# Fitting a two-helix minibinder to a hemerythrin domain

The target is a hemerythrin domain-containing protein from Rhizobiaceae, and the sequence used here may be just one domain of it. The binding site is a mostly helical surface, with hydrophobic patches bordered by charged side chains and a loop at one end.

Target sequence: MIAAAFGYLTPVEGALFQEAIDVAVVLNALRALGPPVSFAMTSPRLSNEDLQRLEAEHKALADLVDDIGMTADRLKRLPLEEAMDELERLDRGLRDRLLPHEKKDEQVYAQLLQKKAAPDILAGMSRTHMEIQRQIHNLAVMRKAFDGKAPTETQLNEIQRLLHGLEAITRLHFAQEEEIYRSLEVE

The starting binder has 63 residues and meets the site with two helices.

Starting design: SPAAEAALPLVEIKKPLIKRVKERMEERRANDPDGDEALYSYVRNVVATALRRTEETLYILAN

The two are predicted to dock like this:
Amino acid sequence: MIAAAFGYLTPVEGALFQEAIDVAVVLNALRALGPPVSFAMTSPRLSNEDLQRLEAEHKALADLVDDIGMTADRLKRLPLEEAMDELERLDRGLRDRLLPHEKKDEQVYAQLLQKKAAPDILAGMSRTHMEIQRQIHNLAVMRKAFDGKAPTETQLNEIQRLLHGLEAITRLHFAQEEEIYRSLEVE
Amino acid sequence: SPAAEAALPLVEIKKPLIKRVKERMEERRANDPDGDEALYSYVRNVVATALRRTEETLYILAN
Repeated sequence: MIAAAFGYLTPVEGALFQEAIDVAVVLNALRALGPPVSFAMTSPRLSNEDLQRLEAEHKALADLVDDIGMTADRLKRLPLEEAMDELERLDRGLRDRLLPHEKKDEQVYAQLLQKKAAPDILAGMSRTHMEIQRQIHNLAVMRKAFDGKAPTETQLNEIQRLLHGLEAITRLHFAQEEEIYRSLEVE
Repeated sequence: SPAAEAALPLVEIKKPLIKRVKERMEERRANDPDGDEALYSYVRNVVATALRRTEETLYILAN
């Protein structure tokens, strides 16, 4: 919506933002409908401690997620050396902080799938984890393609687009996880 | 492209969420058929829009 107001999104970038909005709206519709009639009998169980731990971990990662967007916004305006230092710092934070969190979530998802808790939704969440990992890997590959040289403007544009996409999917993924965990929580 | 790779997982999450919304709406209507029609109309519009946009997104990603 904001990007459409500027009038220079590609069709693929527009599709990304529309899908993000749609997921949020569909989740809100699910919440507005309330729990199923047989919720207590058919719903799998997560503890309130599991939800609190997830929320605390997402809060602890909030600065890293903010850094994704801020680096993308500043990438072409910073002096080249400073921009490359920020990309390296961001890449390290993604690998050392975000990826371990995603792997921990997969362990919880595996336990819930054994209990047959919402298997379609959890399979989708696991795919999102794989795509976050892929985007982090793609960032590292793009940075290696500089081969010790100053990146071209095309290379900077591609990284900027990757970072904005990663920020969007990560923010929505965190919000989605919290809502799904809350819907599975036993009081 | 990086944007395309980020959009596809959102589509995969959206599909089962839509299915669950439909199931929840049908269950709620069966237990309260004269209830909150404004809510049901809103939910039907949300589902229809989301499905149409999924088709548009998949077309864009394929081309």

Each mutant makes one swap in the best design so far and is compared with it. All structures and binding outcomes here come from computation, and none has been measured.

## The patch from target Val26 to Leu33

Binder Leu39 sits on helix 2. What does p.Leu39Tyr do?

Result: The mutant is predicted to bind more weakly. Leucine packs against target Leu33, a simple pairing of aliphatic side chains, whereas the tyrosine mutant cannot be placed with confidence. A longer, polar-tipped ring may fit poorly here, so Leu39 stays.

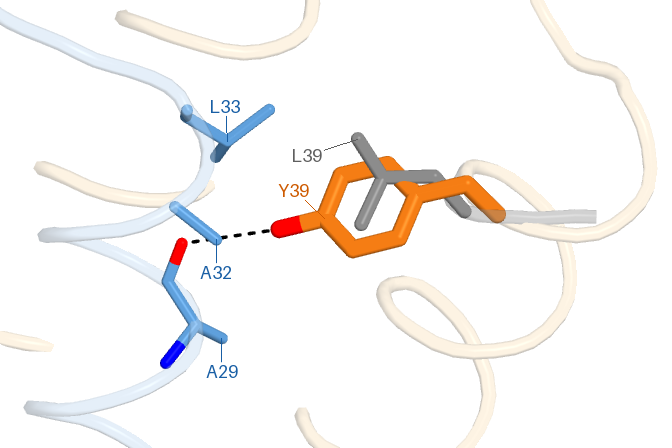
The p.Leu39Tyr swap beside target Ala29, Ala32 and Leu33, with the old side chain in gray, the new one in orange and target residues in blue. Dashes in these pictures mark polar contacts in a single prediction; the text goes by what most predictions agree on, which may be fewer bonds.

How does p.Met25Lys, on binder helix 1, fare?

Result: It is predicted to be deleterious. Met25 also rests on target Leu33, and with lysine the model finds no reliable arrangement. Lysine is similarly long and flexible, but its charge is probably unwelcome against a leucine. Methionine is kept.

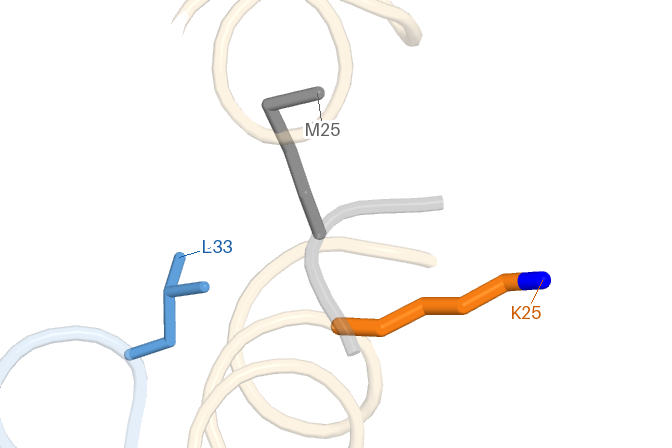
The p.Met25Lys swap near target Leu33, with the mutant overlaid on the earlier design's pose.

What happens with p.Ile18Tyr, also on helix 1?

Result: This mutant is a far poorer predicted binder. Ile18 lies against target Val26, while the tyrosine version has no dependable pose. The spot plausibly suits a compact hydrocarbon better than a large ring, and Ile18 remains.

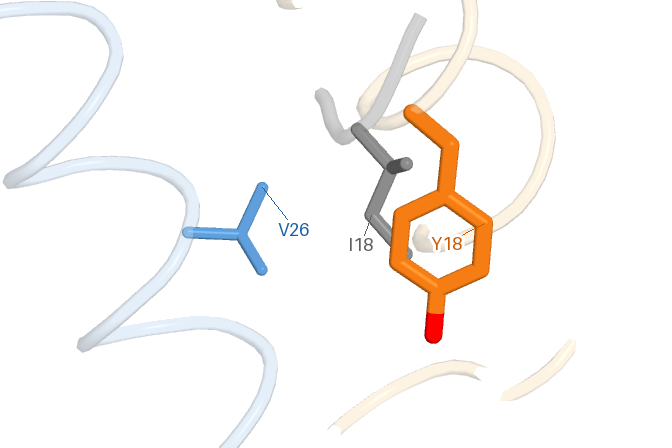
The p.Ile18Tyr swap next to target Val26.

Back on helix 2, what is the effect of p.Tyr42Gln?

Result: The swap is predicted to be neutral. Tyr42 touches target Ala29, and glutamine makes no consistent contact with the target. That touch seems to contribute little, but with nothing gained, tyrosine stays.

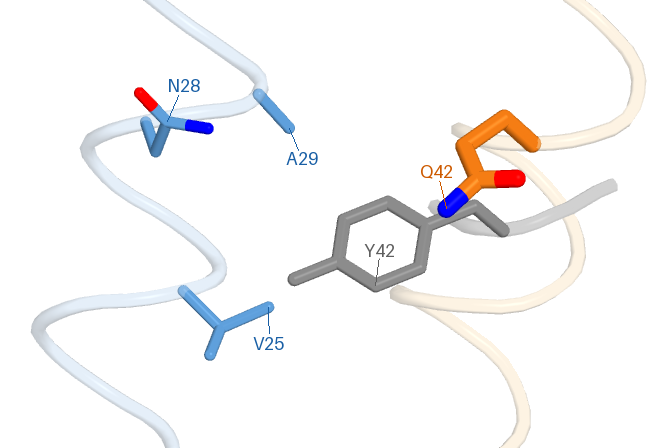
The p.Tyr42Gln swap with target Val25, Asn28 and Ala29.

## The early turns of binder helix 1

Binder Lys14 faces an acidic stretch of the target. How does p.Lys14Tyr compare?

Result: The mutant is predicted to bind much more weakly. Lys14 forms salt bridges with target Glu19 and Asp22 and packs against Asp22 and Val23. Tyrosine cannot supply the positive charge, which likely matters, although the mutant's pose is too uncertain to inspect. Lysine is retained.

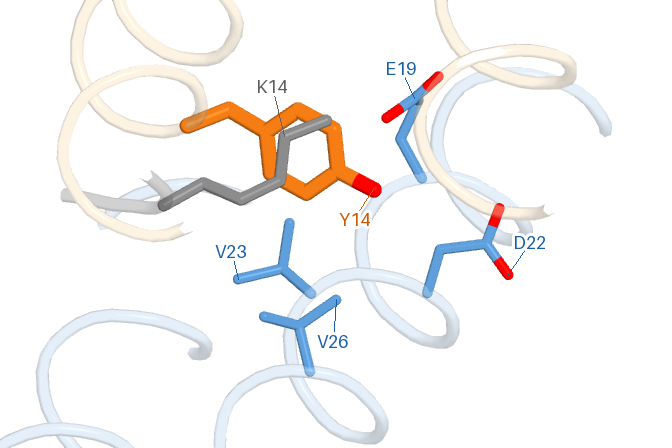
The p.Lys14Tyr swap among target Glu19, Asp22, Val23 and Val26.

What about p.Val11Tyr, one turn earlier?

Result: It is inferior by the score. Binder Val11 leans on target Glu19, and with tyrosine the complex is no longer confidently modelled. Extra bulk might disturb the pairing of Glu19 with binder Lys14, but that is conjecture. Valine stays.

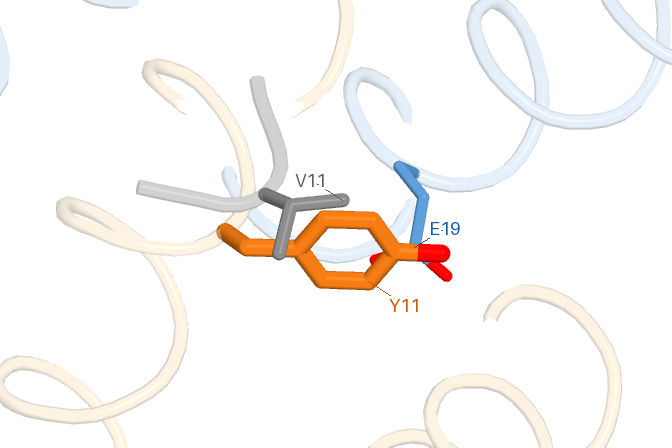
The p.Val11Tyr swap beside target Glu19.

What does p.Pro9Phe do in this part of the helix?

Result: The mutant is predicted to bind more tightly. Binder Pro9 contacts target Thr128 and Glu131, while phenylalanine lies against Arg127 and Thr128. A ring offers these side chains a broad packing surface, and replacing proline may also steady the helix.

Elsewhere, binder Arg24 gains a hydrogen bond to the backbone of target Leu30. Binder Ala3 leaves target Val12 and Glu13, and binder Glu12 leaves target Arg127. This mutant becomes the best design so far, so Phe9 is carried forward.

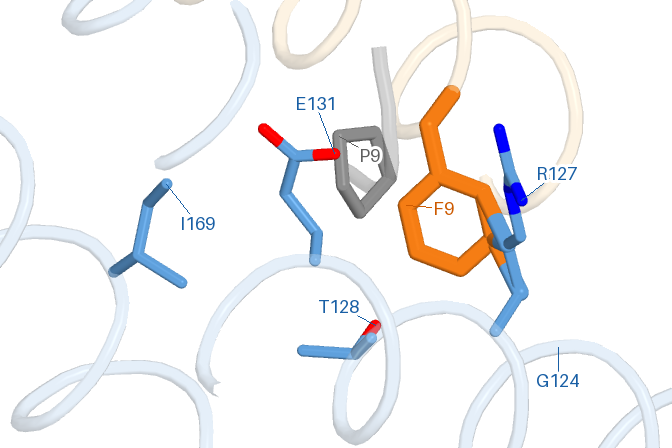
The p.Pro9Phe swap with target Gly124, Arg127, Thr128, Glu131 and Ile169.

Next door on the binder, how does p.Leu10Tyr turn out?

Result: It is predicted to be strongly deleterious. Leu10 nestles against target Glu19 and Ala20, and the mutant yields no trustworthy pose. Reaching a residue as small as alanine suggests a close approach, with little room for tyrosine. Leucine is kept.

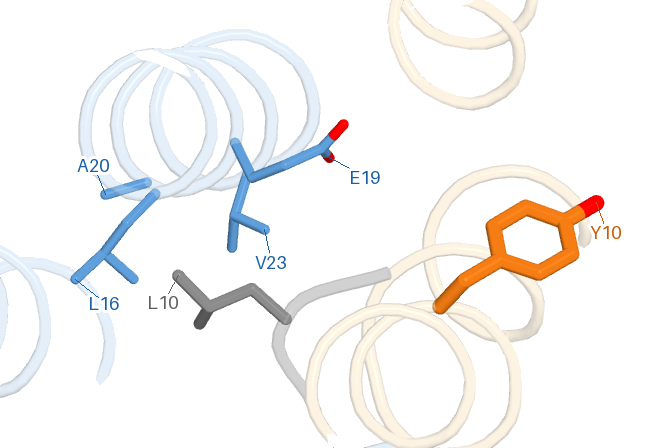
The p.Leu10Tyr swap near target Leu16, Glu19, Ala20 and Val23, with the mutant overlaid on the earlier design's pose.

## Along binder helix 2

Near the binder's C-terminus, what comes of p.Leu61Ile?

Result: Predicted binding is about the same. Leu61 touches target Val12, whereas isoleucine holds no steady contact, and binder Arg53 picks up a hydrogen bond to target Gln18. This end of the helix appears peripheral. The swap is not adopted.

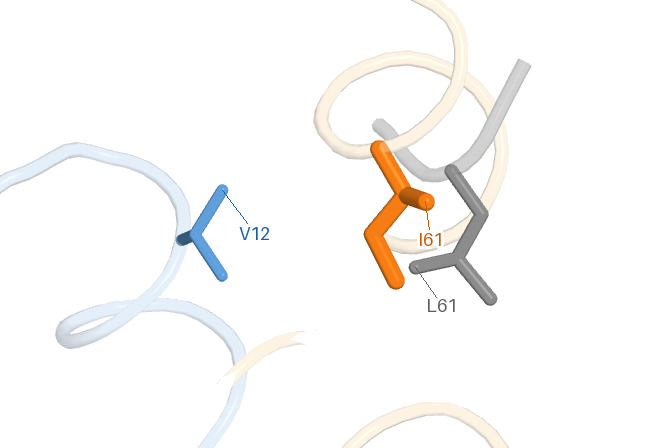
The p.Leu61Ile swap next to target Val12.

What does an extra carbon do in p.Val46Ile?

Result: The two designs are level by the score. Binder Val46 packs on target Val25 and Val26, and isoleucine keeps these while also reaching Ala29. Binder Leu10 additionally meets target Ile169. Either branched side chain seems to suit this hydrophobic patch, and valine stays.

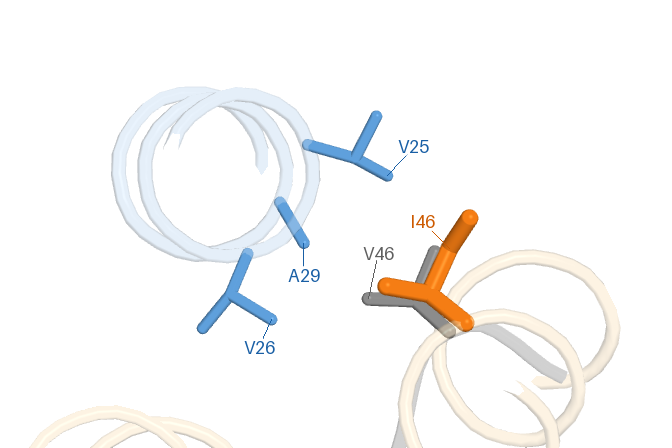
The p.Val46Ile swap against target Val25, Val26 and Ala29.

How does p.Arg53Phe, which trades a charge for a ring, perform?

Result: This swap is predicted to be neutral. Binder Arg53 packs on target Gln18 and Asp22 and forms a salt bridge with the latter. Phenylalanine gives up the bridge, keeps the packing and adds target Met1.

Elsewhere, binder Arg20 gains a salt bridge to target Asp120, binder Tyr42 a hydrogen bond to target Asn28, and binder Val46 a contact with target Ala29. Binder Arg24 loses its hydrogen bond to target Leu30 and its contact with Gly34. The gains and losses may cancel, and Arg53 is retained.

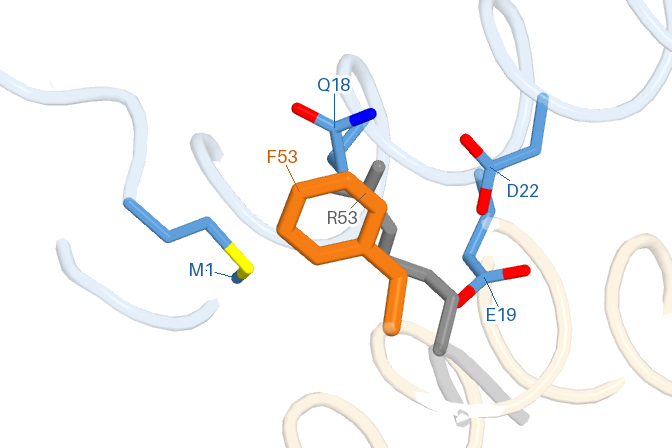
The p.Arg53Phe swap with target Met1, Gln18, Glu19 and Asp22.

## The middle and end of binder helix 1

Binder Arg20 points toward target Leu30 and Ile121. What does p.Arg20Tyr do?

Result: The mutant is a far better predicted binder. Tyrosine keeps both of arginine's packing partners, extends to target Ala118, Ile180 and Ser183, and hydrogen bonds to Ser183. A hydrophobic ring with a polar tip seems well matched to this largely nonpolar pocket with a serine at its edge.

Binder Leu17 and Val21 now also reach target Val26. Binder Arg24 moves its backbone hydrogen bond from target Leu30 to Ser183 and lets go of Leu33 and Gly34. The best design so far now carries both Phe9 and Tyr20.

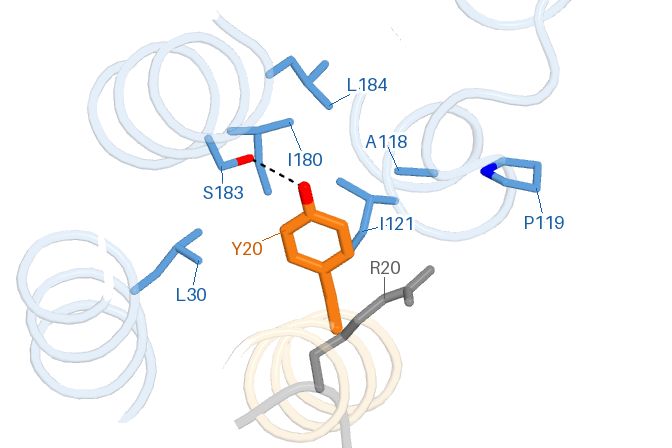
The p.Arg20Tyr swap among target Leu30, Ala118, Ile121, Ile180 and Ser183.

Returning to binder Met25, what happens with p.Met25Phe?

Result: It is predicted to bind far more weakly. Methionine rests on target Leu33, but the mutant docks differently, with Phe25 against target Asp73. Since lysine also fares poorly, this position may need a side chain that is both nonpolar and flexible. Met25 stays.

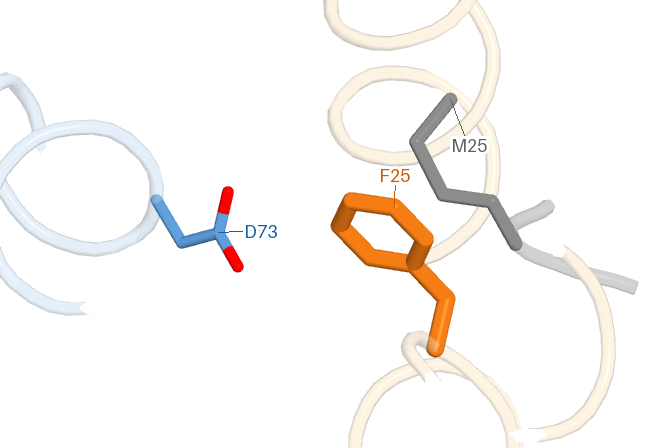
The p.Met25Phe swap and target Asp73, with the two binders overlaid.

How does p.Leu17Phe compare with the best design so far?

Result: The mutant is a poorer predicted binder. Binder Leu17 packs on target Val26, Leu27 and Ile121. Phenylalanine keeps these and adds Leu30 and Ile180, while binder Val46 loses target Ala29. The contacts alone do not explain the drop, though the ring might crowd the pocket shared with binder Tyr20. Leucine is kept.

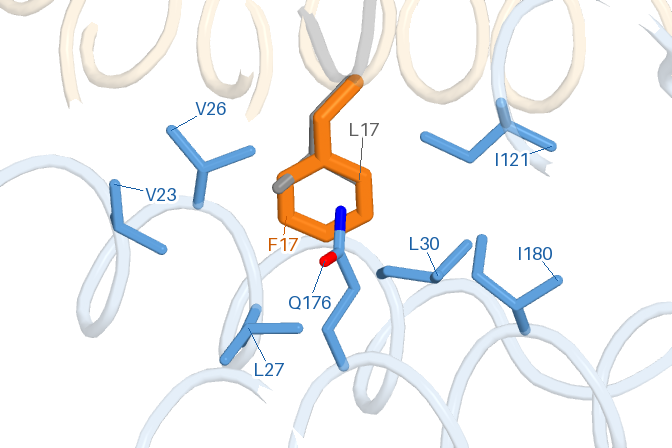
The p.Leu17Phe swap with target Val26, Leu27, Leu30, Ile121 and Ile180.

Binder Ile13 lies one turn earlier. What does p.Ile13Tyr bring?

Result: It is far inferior by the score. Isoleucine only grazes target Gly124, Thr128 and Gln176. Tyrosine packs on Val23, Leu172 and Gln176, with hydrogen bonds to Gln176 and the Leu172 backbone.

However, binder Glu5 loses its salt bridge to target Arg134, binder Phe9 leaves target Arg127, and binder Leu10 leaves target Leu172. Accommodating the ring may shift the start of the helix, costing more than the new bonds return. Ile13 remains.

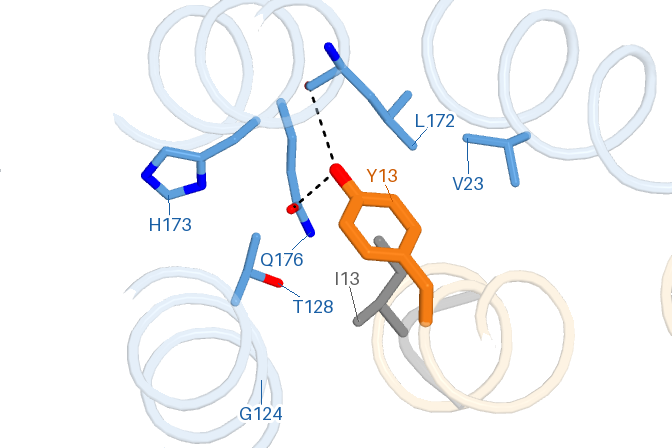
The p.Ile13Tyr swap among target Val23, Gly124, Thr128, Leu172 and Gln176.

## Around target Glu19 and Ile121

On binder helix 2, what is the effect of p.Thr57Val?

Result: Predicted binding is essentially unchanged. Thr57 packs on target Glu19 and hydrogen bonds to it, while valine, similar in shape but lacking the hydroxyl, packs on Ala15 and Glu19. Binder Ala6 and Leu10 gain target Gly165 and Ile169 respectively, and binder Ile60 loses target Val12. The hydrogen bond looks dispensable, though threonine stays.

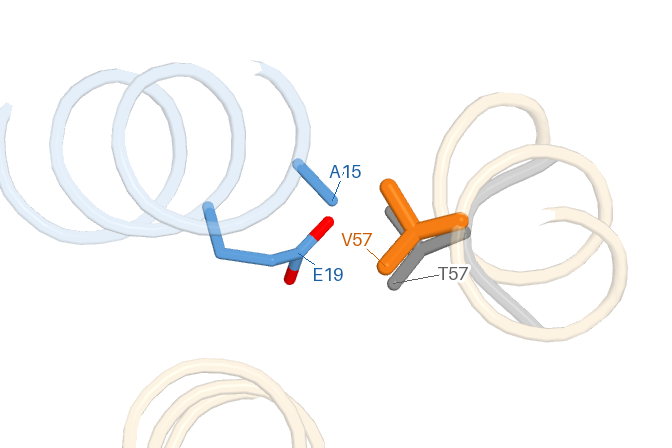
The p.Thr57Val swap beside target Ala15 and Glu19.

Helix 1 has a proline in its middle. How does p.Pro16Ile fare?

Result: The swap is predicted to be deleterious. Binder Pro16 touches target Asp120, whereas isoleucine meets Ile121. Binder Leu10, Ile13 and Leu17 gain target Ile169, Gly124 and Gln176 respectively. Meanwhile, binder Leu17 and Val21 lose target Val26, and binder Tyr20 loses target Ala118. Proline may shape the helix in a way that seats these residues, and it is retained.

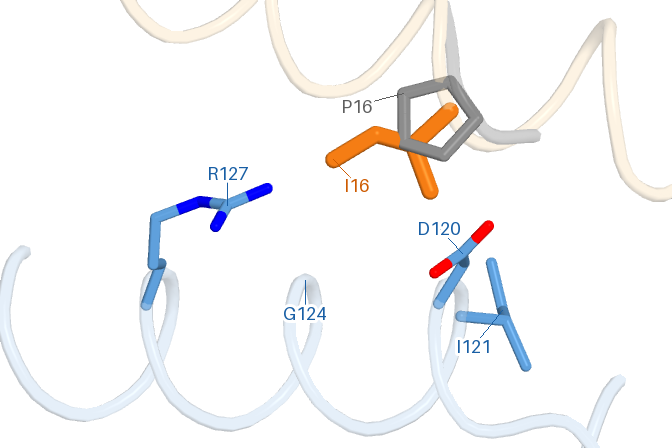
The p.Pro16Ile swap with target Asp120, Ile121, Gly124 and Arg127.

What happens at binder position 20 with p.Tyr20Asn?

Result: The mutant is predicted to bind much more weakly. Asparagine still touches target Leu30 and Ile121 but gives up Ala118, Ile180 and Ser183, including the hydrogen bond. Binder Leu17 loses target Val26 and Ile121, and binder Val21 also leaves Val26. Binder Arg24 returns to target Leu33 and Gly34, and binder Ala3 meets target Arg161, evidently without compensating. Like arginine, asparagine seems unable to fill the pocket as the ring does, so Tyr20 stays.

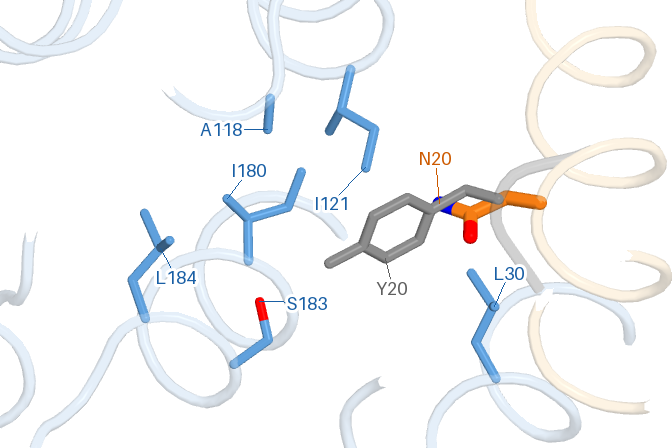
The p.Tyr20Asn swap among target Leu30, Ala118, Ile121, Ile180 and Ser183.

## The interface as a whole

The best design overall combines p.Pro9Phe and p.Arg20Tyr. It is a far better predicted binder than the starting design, and its interface is modelled with confidence.

Final design: SPAAEAALFLVEIKKPLIKYVKERMEERRANDPDGDEALYSYVRNVVATALRRTEETLYILAN

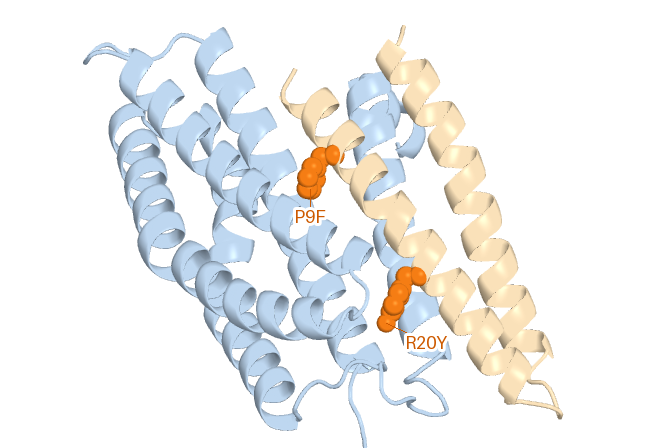
The whole final complex, with the target in pale blue, the binder in pale orange and side chains that differ from the start as orange spheres.

The predictions favor a binder whose first helix carries the interface, with aromatic rings at two particular places. Tyr20 fills the pocket formed by target Leu30, Ala118, Ile121 and Ile180 and hydrogen bonds to Ser183. Phe9 lies against target Arg127, Thr128, Glu131 and Ile169.

Around these anchors, they favor aliphatic side chains at binder positions 10, 11, 13, 17, 18 and 39, along with proline at 16. Binder position 25 does best with a flexible methionine against target Leu33, and position 14 with a lysine facing target Glu19 and Asp22. Helix 2 is more forgiving, with positions 42, 46, 53, 57 and 61 each tolerating the swap tried.

The predictions argue against rings at the aliphatic positions, a ring or a charge at 25, tyrosine in place of Lys14, and a short polar side chain at 20. Above all, they disfavor bulk that gains local contacts while unseating the rest of the helix.